Tuning an antibody against a lactococcin 972 family bacteriocin

The target was a lactococcin 972 family bacteriocin from Bacillota, possibly a single domain of the full protein. The site was a patch of beta strands and adjoining loops, with aromatic side chains set among polar and charged ones.

Target sequence: MEVFEEDYTLPRLFSYDSGWKSFLGGKWRHGVGSVYVWSKYDHNNKTHKTTVQGAGGQFSYSGWTRAGSRAEASWEKASSGNRAWADVK

The binder was an antibody Fv, which started as: VH: EVQLVQSGAEVKKPGSSVKVSCKASGGTFSQSHFSWVRQAPGQGLEWMGGITVGLGIPNYAQKFQGRVTITADESTSTAYMELSSLRSEDTAVYYCARRRITSPDIAGISWGQGTLVTVSS VL: NFMLTQPHSVSESPGKTVTISCTRSSGSIGDNFVYWYQQRPGSAPTTVIYRYDDRASGVPDRFSGSIDSSSNSASLTISGLKTEDEADYYCQSVDDSSKEYVFGGGTKLTVL

The predicted pose of the binder on its target:
Amino acid sequence: MEVFEEDYTLPRLFSYDSGWKSFLGGKWRHGVGSVYVWSKYDHNNKTHKTTVQGAGGQFSYSGWTRAGSRAEASWEKASSGNRAWADVK
Amino acid sequence: EVQLVQSGAEVKKPGSSVKVSCKASGGTFSQSHFSWVRQAPGQGLEWMGGITVGLGIPNYAQKFQGRVTITADESTSTAYMELSSLRSEDTAVYYCARRRITSPDIAGISWGQGTLVTVSS
Amino acid sequence: NFMLTQPHSVSESPGKTVTISCTRSSGSIGDNFVYWYQQRPGSAPTTVIYRYDDRASGVPDRFSGSIDSSSNSASLTISGLKTEDEADYYCQSVDDSSKEYVFGGGTKLTVL
């Protein structure tokens, strides 16, 4: 199993959206909105998951999601240090 | 709606440990974040820590670091909080609270009924 | 860690308006969302306000939340007070550096 982590830090007044990008054979999109750090990960061929870390250093995660279904996670954003991950089995 | 039922009241001696359970029904247990909050008699609410189910990664208040263990068991849909090295000032009602983690539009936080833990010699 | 300071008690007559303050000791009140909980005697808390000003489902619109950056505080306002509003009220936020949830000391509301 390969784990890939993308870390970004955003100011509280800043929004961010990665757009859809290819990652580990799937399509990954993540960002920080007005309220949430969020992540979406689609994979047509493998069981997959996504995880975020937000306010209070707490994590939200999609669970292992079957191929063809969207993995989603969100949590209230921290003022900085929000993180998102995507992974496959 | 998720319903949380906690284990019954306990009387403990100083130096012992207590493990409180919080069984969830309704909703999806794997889509949960659980917090543990305590309230000493006549006092306010105090956060002890929490856990994201499935990840198994707890986060603890510094005050309880080293004495508290928070876990979740998906097979029984039950979250646990264990507090060791009990002192008389640990006498409190212990609450679990559950919040959904897979939807940004969270309708509510569910609270258990509370568990009284009395620490006395 | 920052602290959240609430008045110990507030009181007001039925039909009137009360405001319960929640002042943050360091950092900005706008850095981390504030929640409000109601706790009646002998009962578990219930959430009345999410994220500064969003009412929880089933909470009357006479309950409202706000923040004020100049005083570095959040407020719970209850208009049209009813005797059923007598309860303890807690504000809560999160400290990102210590990774802890922080509760205010609580406010006893009496409706006379």

All structures and binding changes here came from computational prediction, with nothing measured at the bench. HC and LC mark the antibody's heavy and light chain residues, and those without a prefix belong to the target. Numbering is sequential along each chain.

In the starting model, HC CDR-H2 lay against F59 and Y61, while CDR-H3 reached S60, W75 and Y36. Residues from both chains surrounded E76, and the light chain also met the loops at R12, G56 and S79. Each trial was built on the best design so far, called the parent, and compared with it.

Trial 1 combined LC R51L, LC K99G and LC Y101V, and predicted binding was essentially unchanged. The leucine traded a salt bridge with E76 for packing on V35, while the other replacements gave up most contact with G56, G57 and Q58. These losses appeared tolerable together, but the parent was kept.

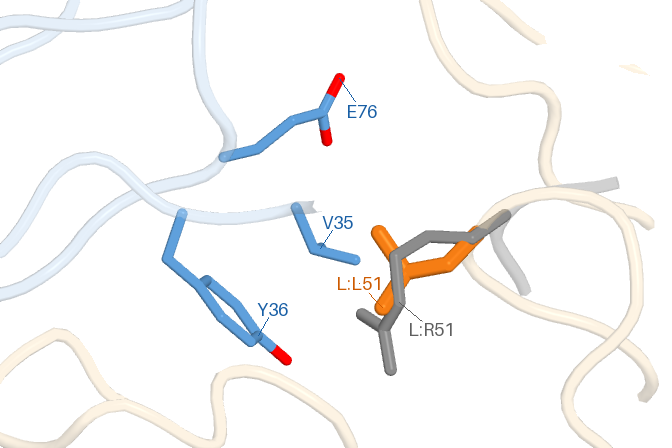
LC R51L near V35, Y36 and E76, with the old side chain gray, the new one orange and target residues blue. Here and below, any dashes link polar atoms that lie close in one sampled model; the text goes by what most predictions agree on, which may be fewer bonds.

In trial 2, HC T52M ranked worse. The threonine had packed against F59 and hydrogen-bonded to its backbone. Methionine is longer and has no hydroxyl, so it may have fitted poorly, although the variant could not be placed reliably on the target.

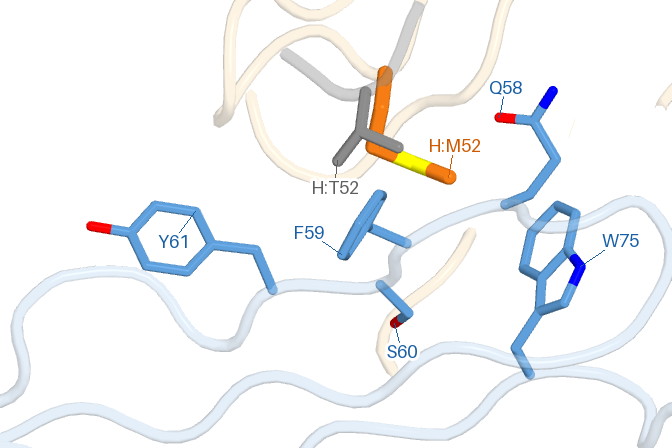
HC T52M beside Q58, F59 and Y61.

Trial 3 made HC L55N, LC R51K and LC D96N, which were predicted to impair binding. The original residues had covered F59 and Y61, paired with E76, and hydrogen-bonded to G56 and S79, respectively. Lost hydrophobic contact or altered polar bonds could have mattered, but the new pose was too uncertain to tell.

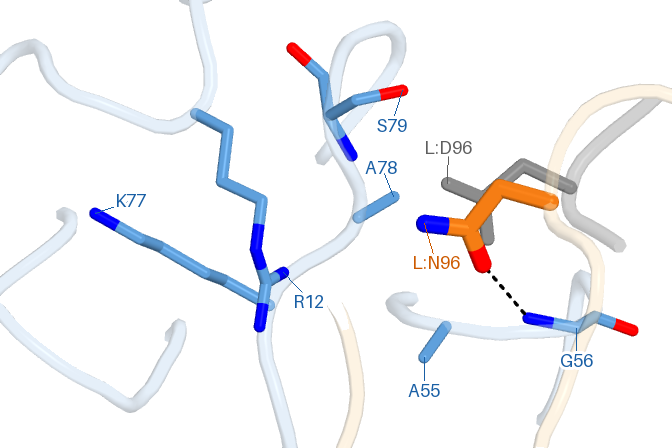
LC D96N near G56, A78 and S79.

With HC L55K, HC R99K and HC S103D in trial 4, predicted binding was reduced. No dependable structure emerged. A charged lysine may have been a poor substitute for leucine against F59 and Y61, and the other lysine lacked the flat guanidinium group of the arginine that had met W75 and E76. HC S103 had only grazed S74.

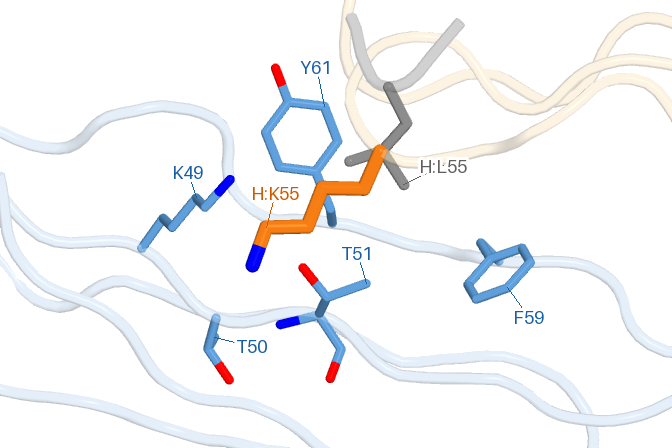
HC L55K overlaid on the parent's pose, near F59 and Y61.

Trial 5 introduced HC R99N, LC N32W and LC Y101R, and ranked worse. It removed a positive partner for E76, added bulk near R12 and S79, and replaced a ring that had rested on Q58. With the binding geometry unresolved, these effects could not be separated.

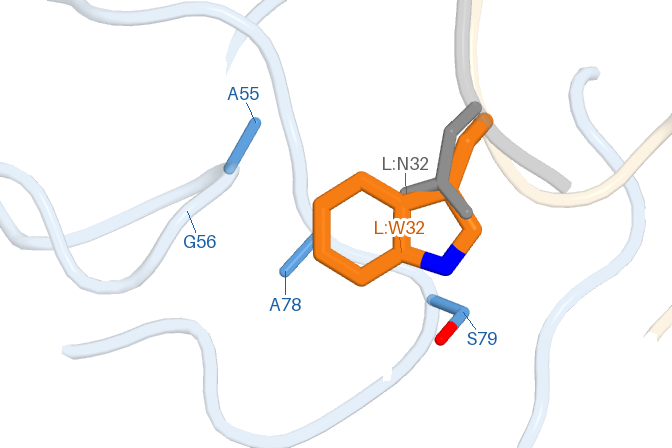
LC N32W near A78 and S79.

LC G30N, in trial 6, left predicted binding about the same. This position hydrogen-bonded to R12 through its backbone both before and after, which probably explains why the side chain mattered little. A backbone hydrogen bond also appeared from HC D105 to Y36, but the replacement was not carried forward.

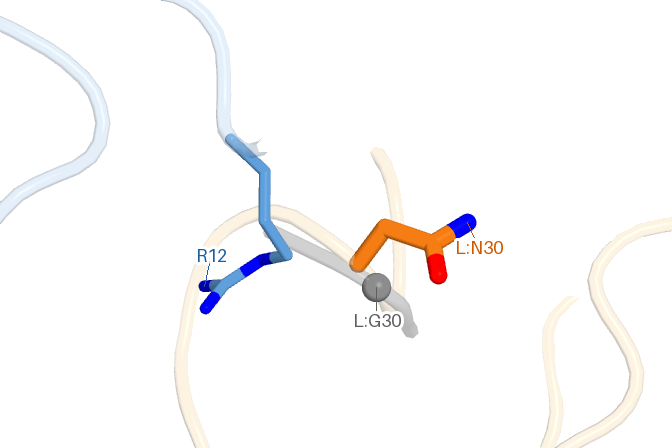
LC G30N beside R12.

Trial 7 paired HC T102F with LC D96V and was predicted to diminish binding. The threonine had only brushed Y61, whereas the aspartate had hydrogen-bonded to G56 and S79. A valine side chain cannot make those bonds, a plausible cost, though the pose was unreliable and the bulky phenylalanine may have contributed.

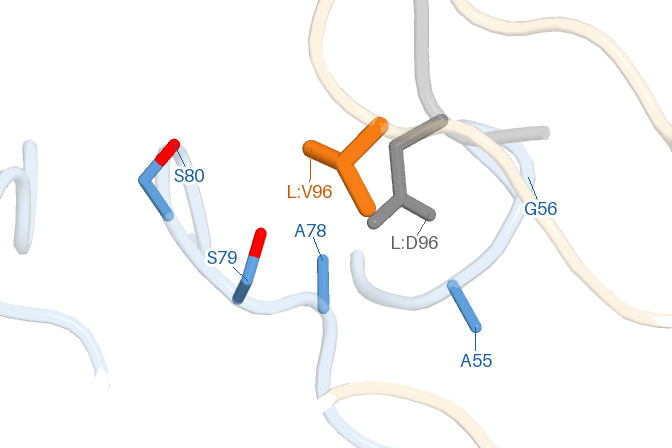
LC D96V near G56, A78 and S79.

HC T52R, HC N59H and HC I101L together ranked worse in trial 8. In the parent, the threonine held F59, the isoleucine lay against S60 and W75, and the asparagine had little contact. A long arginine or a differently branched leucine might have disturbed that fit, but the new contacts could not be established.

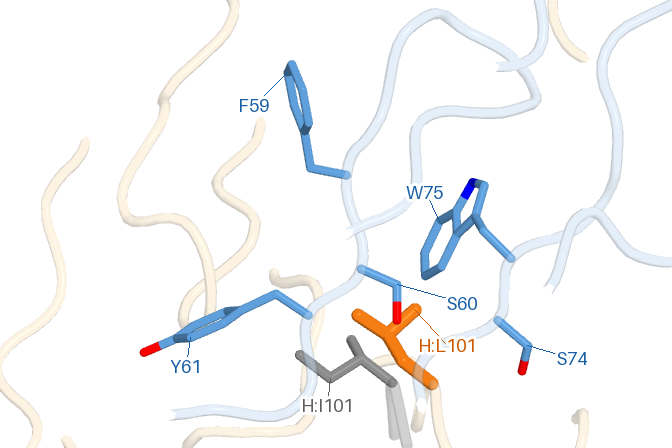
HC I101L overlaid on the parent's pose, near S60 and W75.

Trial 9 tested HC H33M with HC G54V, and the ranking hardly moved. Methionine kept the histidine's packing on Q58 and W75 but lost its hydrogen bond to Q58. Valine gained contact with Y61, while HC T52 shifted from F59 to Q58. Gains and losses may have cancelled, and the parent stayed.

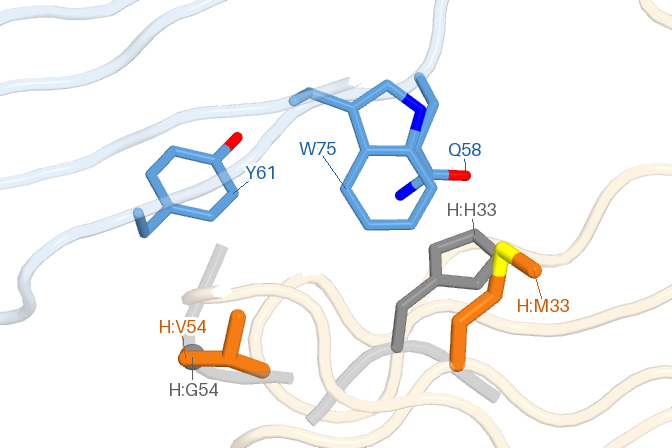
HC H33M and HC G54V with Q58, Y61 and W75.

In trial 10, LC Y35R was predicted to impair binding. The tyrosine had both leaned on E76 and hydrogen-bonded to it. Arginine might seem a natural partner for glutamate, but HC R99 and LC R51 were already there. Crowded positive charge or loss of the ring's fit could explain the result, though no trustworthy pose confirmed either.

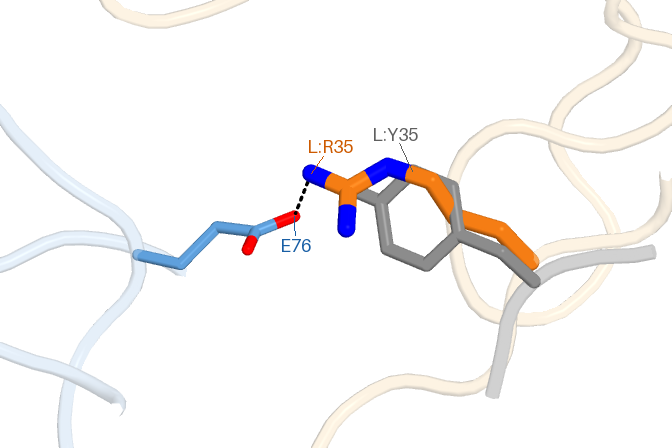
LC Y35R beside E76.

Trial 11 brought together HC G54K, HC N59S and HC S103Q, and predicted binding was reduced. The original residues had made only glancing contacts and the variant's placement was uncertain, so the contacts did not explain the drop.

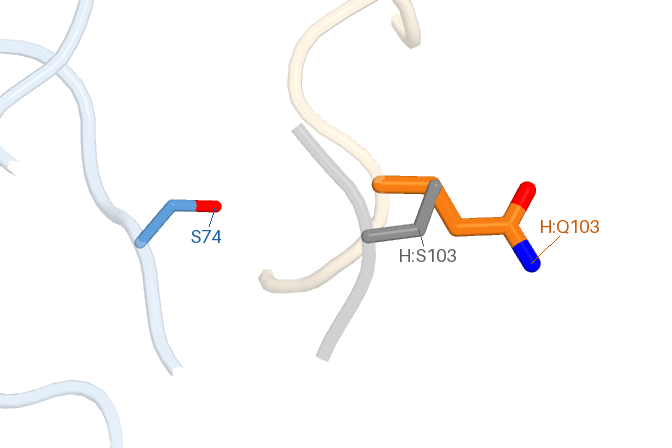
HC S103Q beside S74.

HC G54L and LC Y101F ranked worse in trial 12. Leucine added bulk near Y61, and phenylalanine removed the hydroxyl from a ring lying on Q58. Both positions had accepted valine in other combinations, and without a reliable model the cause remained unclear.

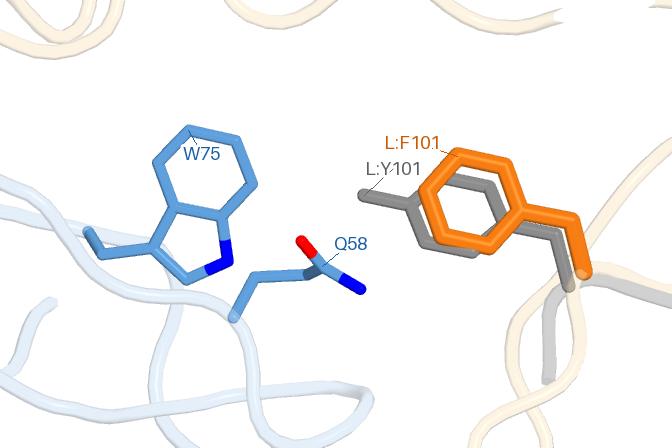
LC Y101F near Q58 and W75.

Trial 13 used HC G54P, LC R51Y and LC Y52L, a set predicted to diminish binding. It removed side chains that had formed a salt bridge with E76 and a hydrogen bond to R12, and yielded no clear pose. Because trial 1 had tolerated losing that bridge, other causes, such as proline straining CDR-H2, were at least as plausible.

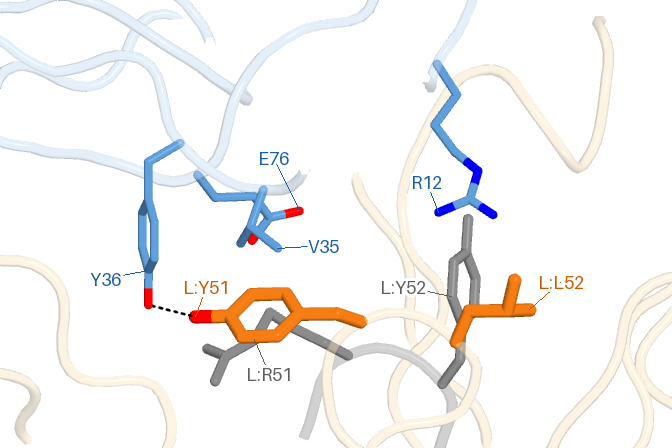
LC R51Y and LC Y52L with R12, V35 and E76.

In trial 14, HC H33N was predicted to improve binding. The smaller asparagine stayed against W75 but gave up the histidine's contacts with Q58, and elsewhere LC D31 gained a salt bridge with R12. The local contacts alone did not explain the gain, which may have come from the antibody settling differently. This design became the parent.

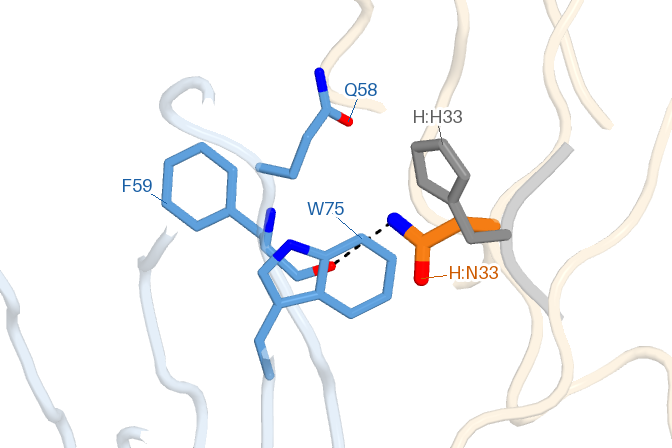
HC H33N near Q58, F59 and W75.

Trial 15 added HC I101N and HC I106Y, and predicted binding was improved. HC N101 made a backbone hydrogen bond to S60 in place of the isoleucine's packing on S60 and W75. Where HC I106 had scarcely reached Y36, tyrosine lay against Y36, W75 and E76 and hydrogen-bonded to the backbone of S74 and W75. A ring with a polar tip plausibly suited this aromatic strand surface, although neither replacement was tested alone. Both were carried forward, even though HC T52 lost its hydrogen bond to F59.

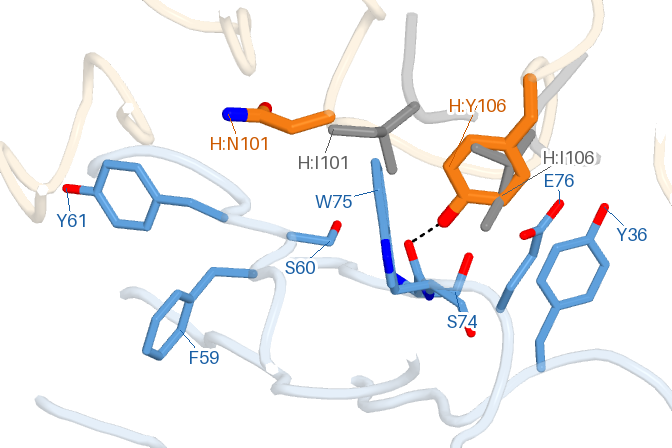
HC I101N and HC I106Y with Y36, S60, S74, W75 and E76.

HC N33I, HC N59H and LC Y101H ranked worse in trial 16. In this parent, HC N33 hydrogen-bonded to the backbone of F59, and isoleucine exchanged that bond for packing on Q58 and W75. HC H59 reached G57, but LC H101 lost steady contact with Q58, and HC Y106 stopped packing on Y36 and W75. The new contacts apparently did not make up for the old, and the parent was retained.

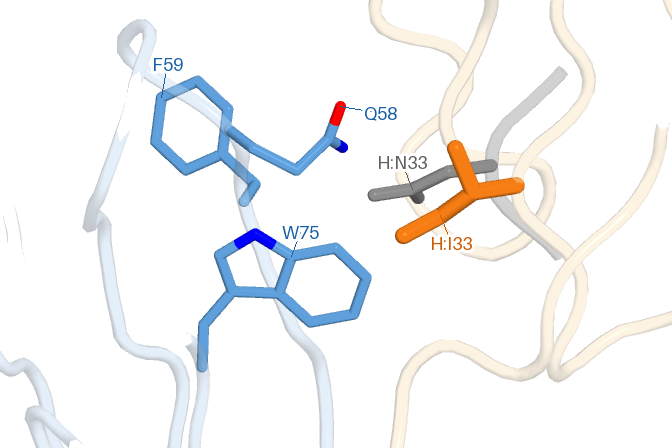
HC N33I near Q58, F59 and W75.

Trial 17 combined HC P58T, HC N101T and HC T102P, which were predicted to boost binding. HC T101 restored packing on S60 and W75. HC P102, at a position that had been marginal, sat against A73 and made backbone hydrogen bonds to S60 and S74. Proline may have held the loop in a shape that matched the strands, though its effect was not isolated. HC P104 gained contact with W75 and LC Y101 a hydrogen bond to Q58, while HC Y106 lost its packing on Y36 and W75. HC position 58 made no lasting contact either way. All three replacements were kept.

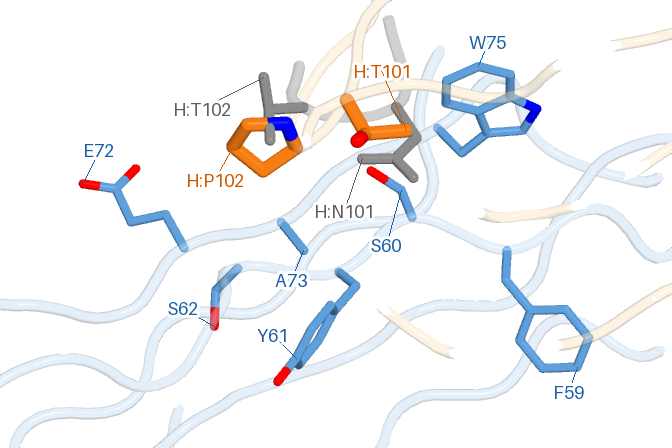
HC T102P and HC N101T with S60, A73 and W75.

The design from trial 17 was the best overall, ranking far better than the start with a confidently predicted interface. It carried HC H33N, HC P58T, HC I101T, HC T102P and HC I106Y, with the light chain unchanged.

Final sequence: VH: EVQLVQSGAEVKKPGSSVKVSCKASGGTFSQSNFSWVRQAPGQGLEWMGGITVGLGITNYAQKFQGRVTITADESTSTAYMELSSLRSEDTAVYYCARRRTPSPDYAGISWGQGTLVTVSS VL: NFMLTQPHSVSESPGKTVTISCTRSSGSIGDNFVYWYQQRPGSAPTTVIYRYDDRASGVPDRFSGSIDSSSNSASLTISGLKTEDEADYYCQSVDDSSKEYVFGGGTKLTVL

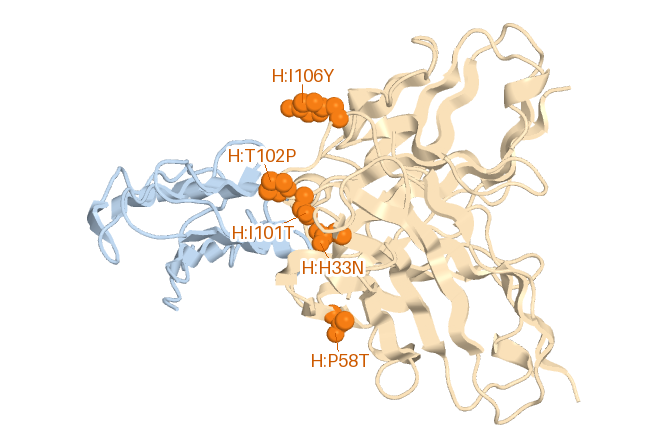
The final complex, with the target pale blue, the binder pale orange and side chains that differ from the start as orange spheres.

For this target, the predictions favored a CDR-H3 that fitted closely along the strands, with compact HC T101, HC P102 and HC P104 covering S60, A73, W75 and Y36 and the loop's backbone bonding to S60 and S74. HC Y106 arrived in a favorable pair, though its aromatic packing did not persist. Around F59 and Y61, the preferred arrangement was small, polar HC N33 and HC T52 beside hydrophobic HC L55 and HC I57. E76 was met by HC R99, LC R51 and the hydrogen-bonding LC Y35, while LC D96 held the G56 and S79 loops, LC D31 paired with R12, and LC Y101 bonded to Q58.

The clearest replacements to avoid were methionine at HC 52 and arginine at LC 35, each predicted to impair binding alone. Replacing HC L55, HC R99 or LC D96 also ranked worse every time, though only combinations were tested. Overall, the predictions favored close fit and backbone hydrogen bonds, and gave little support to simply adding bulk or positive charge.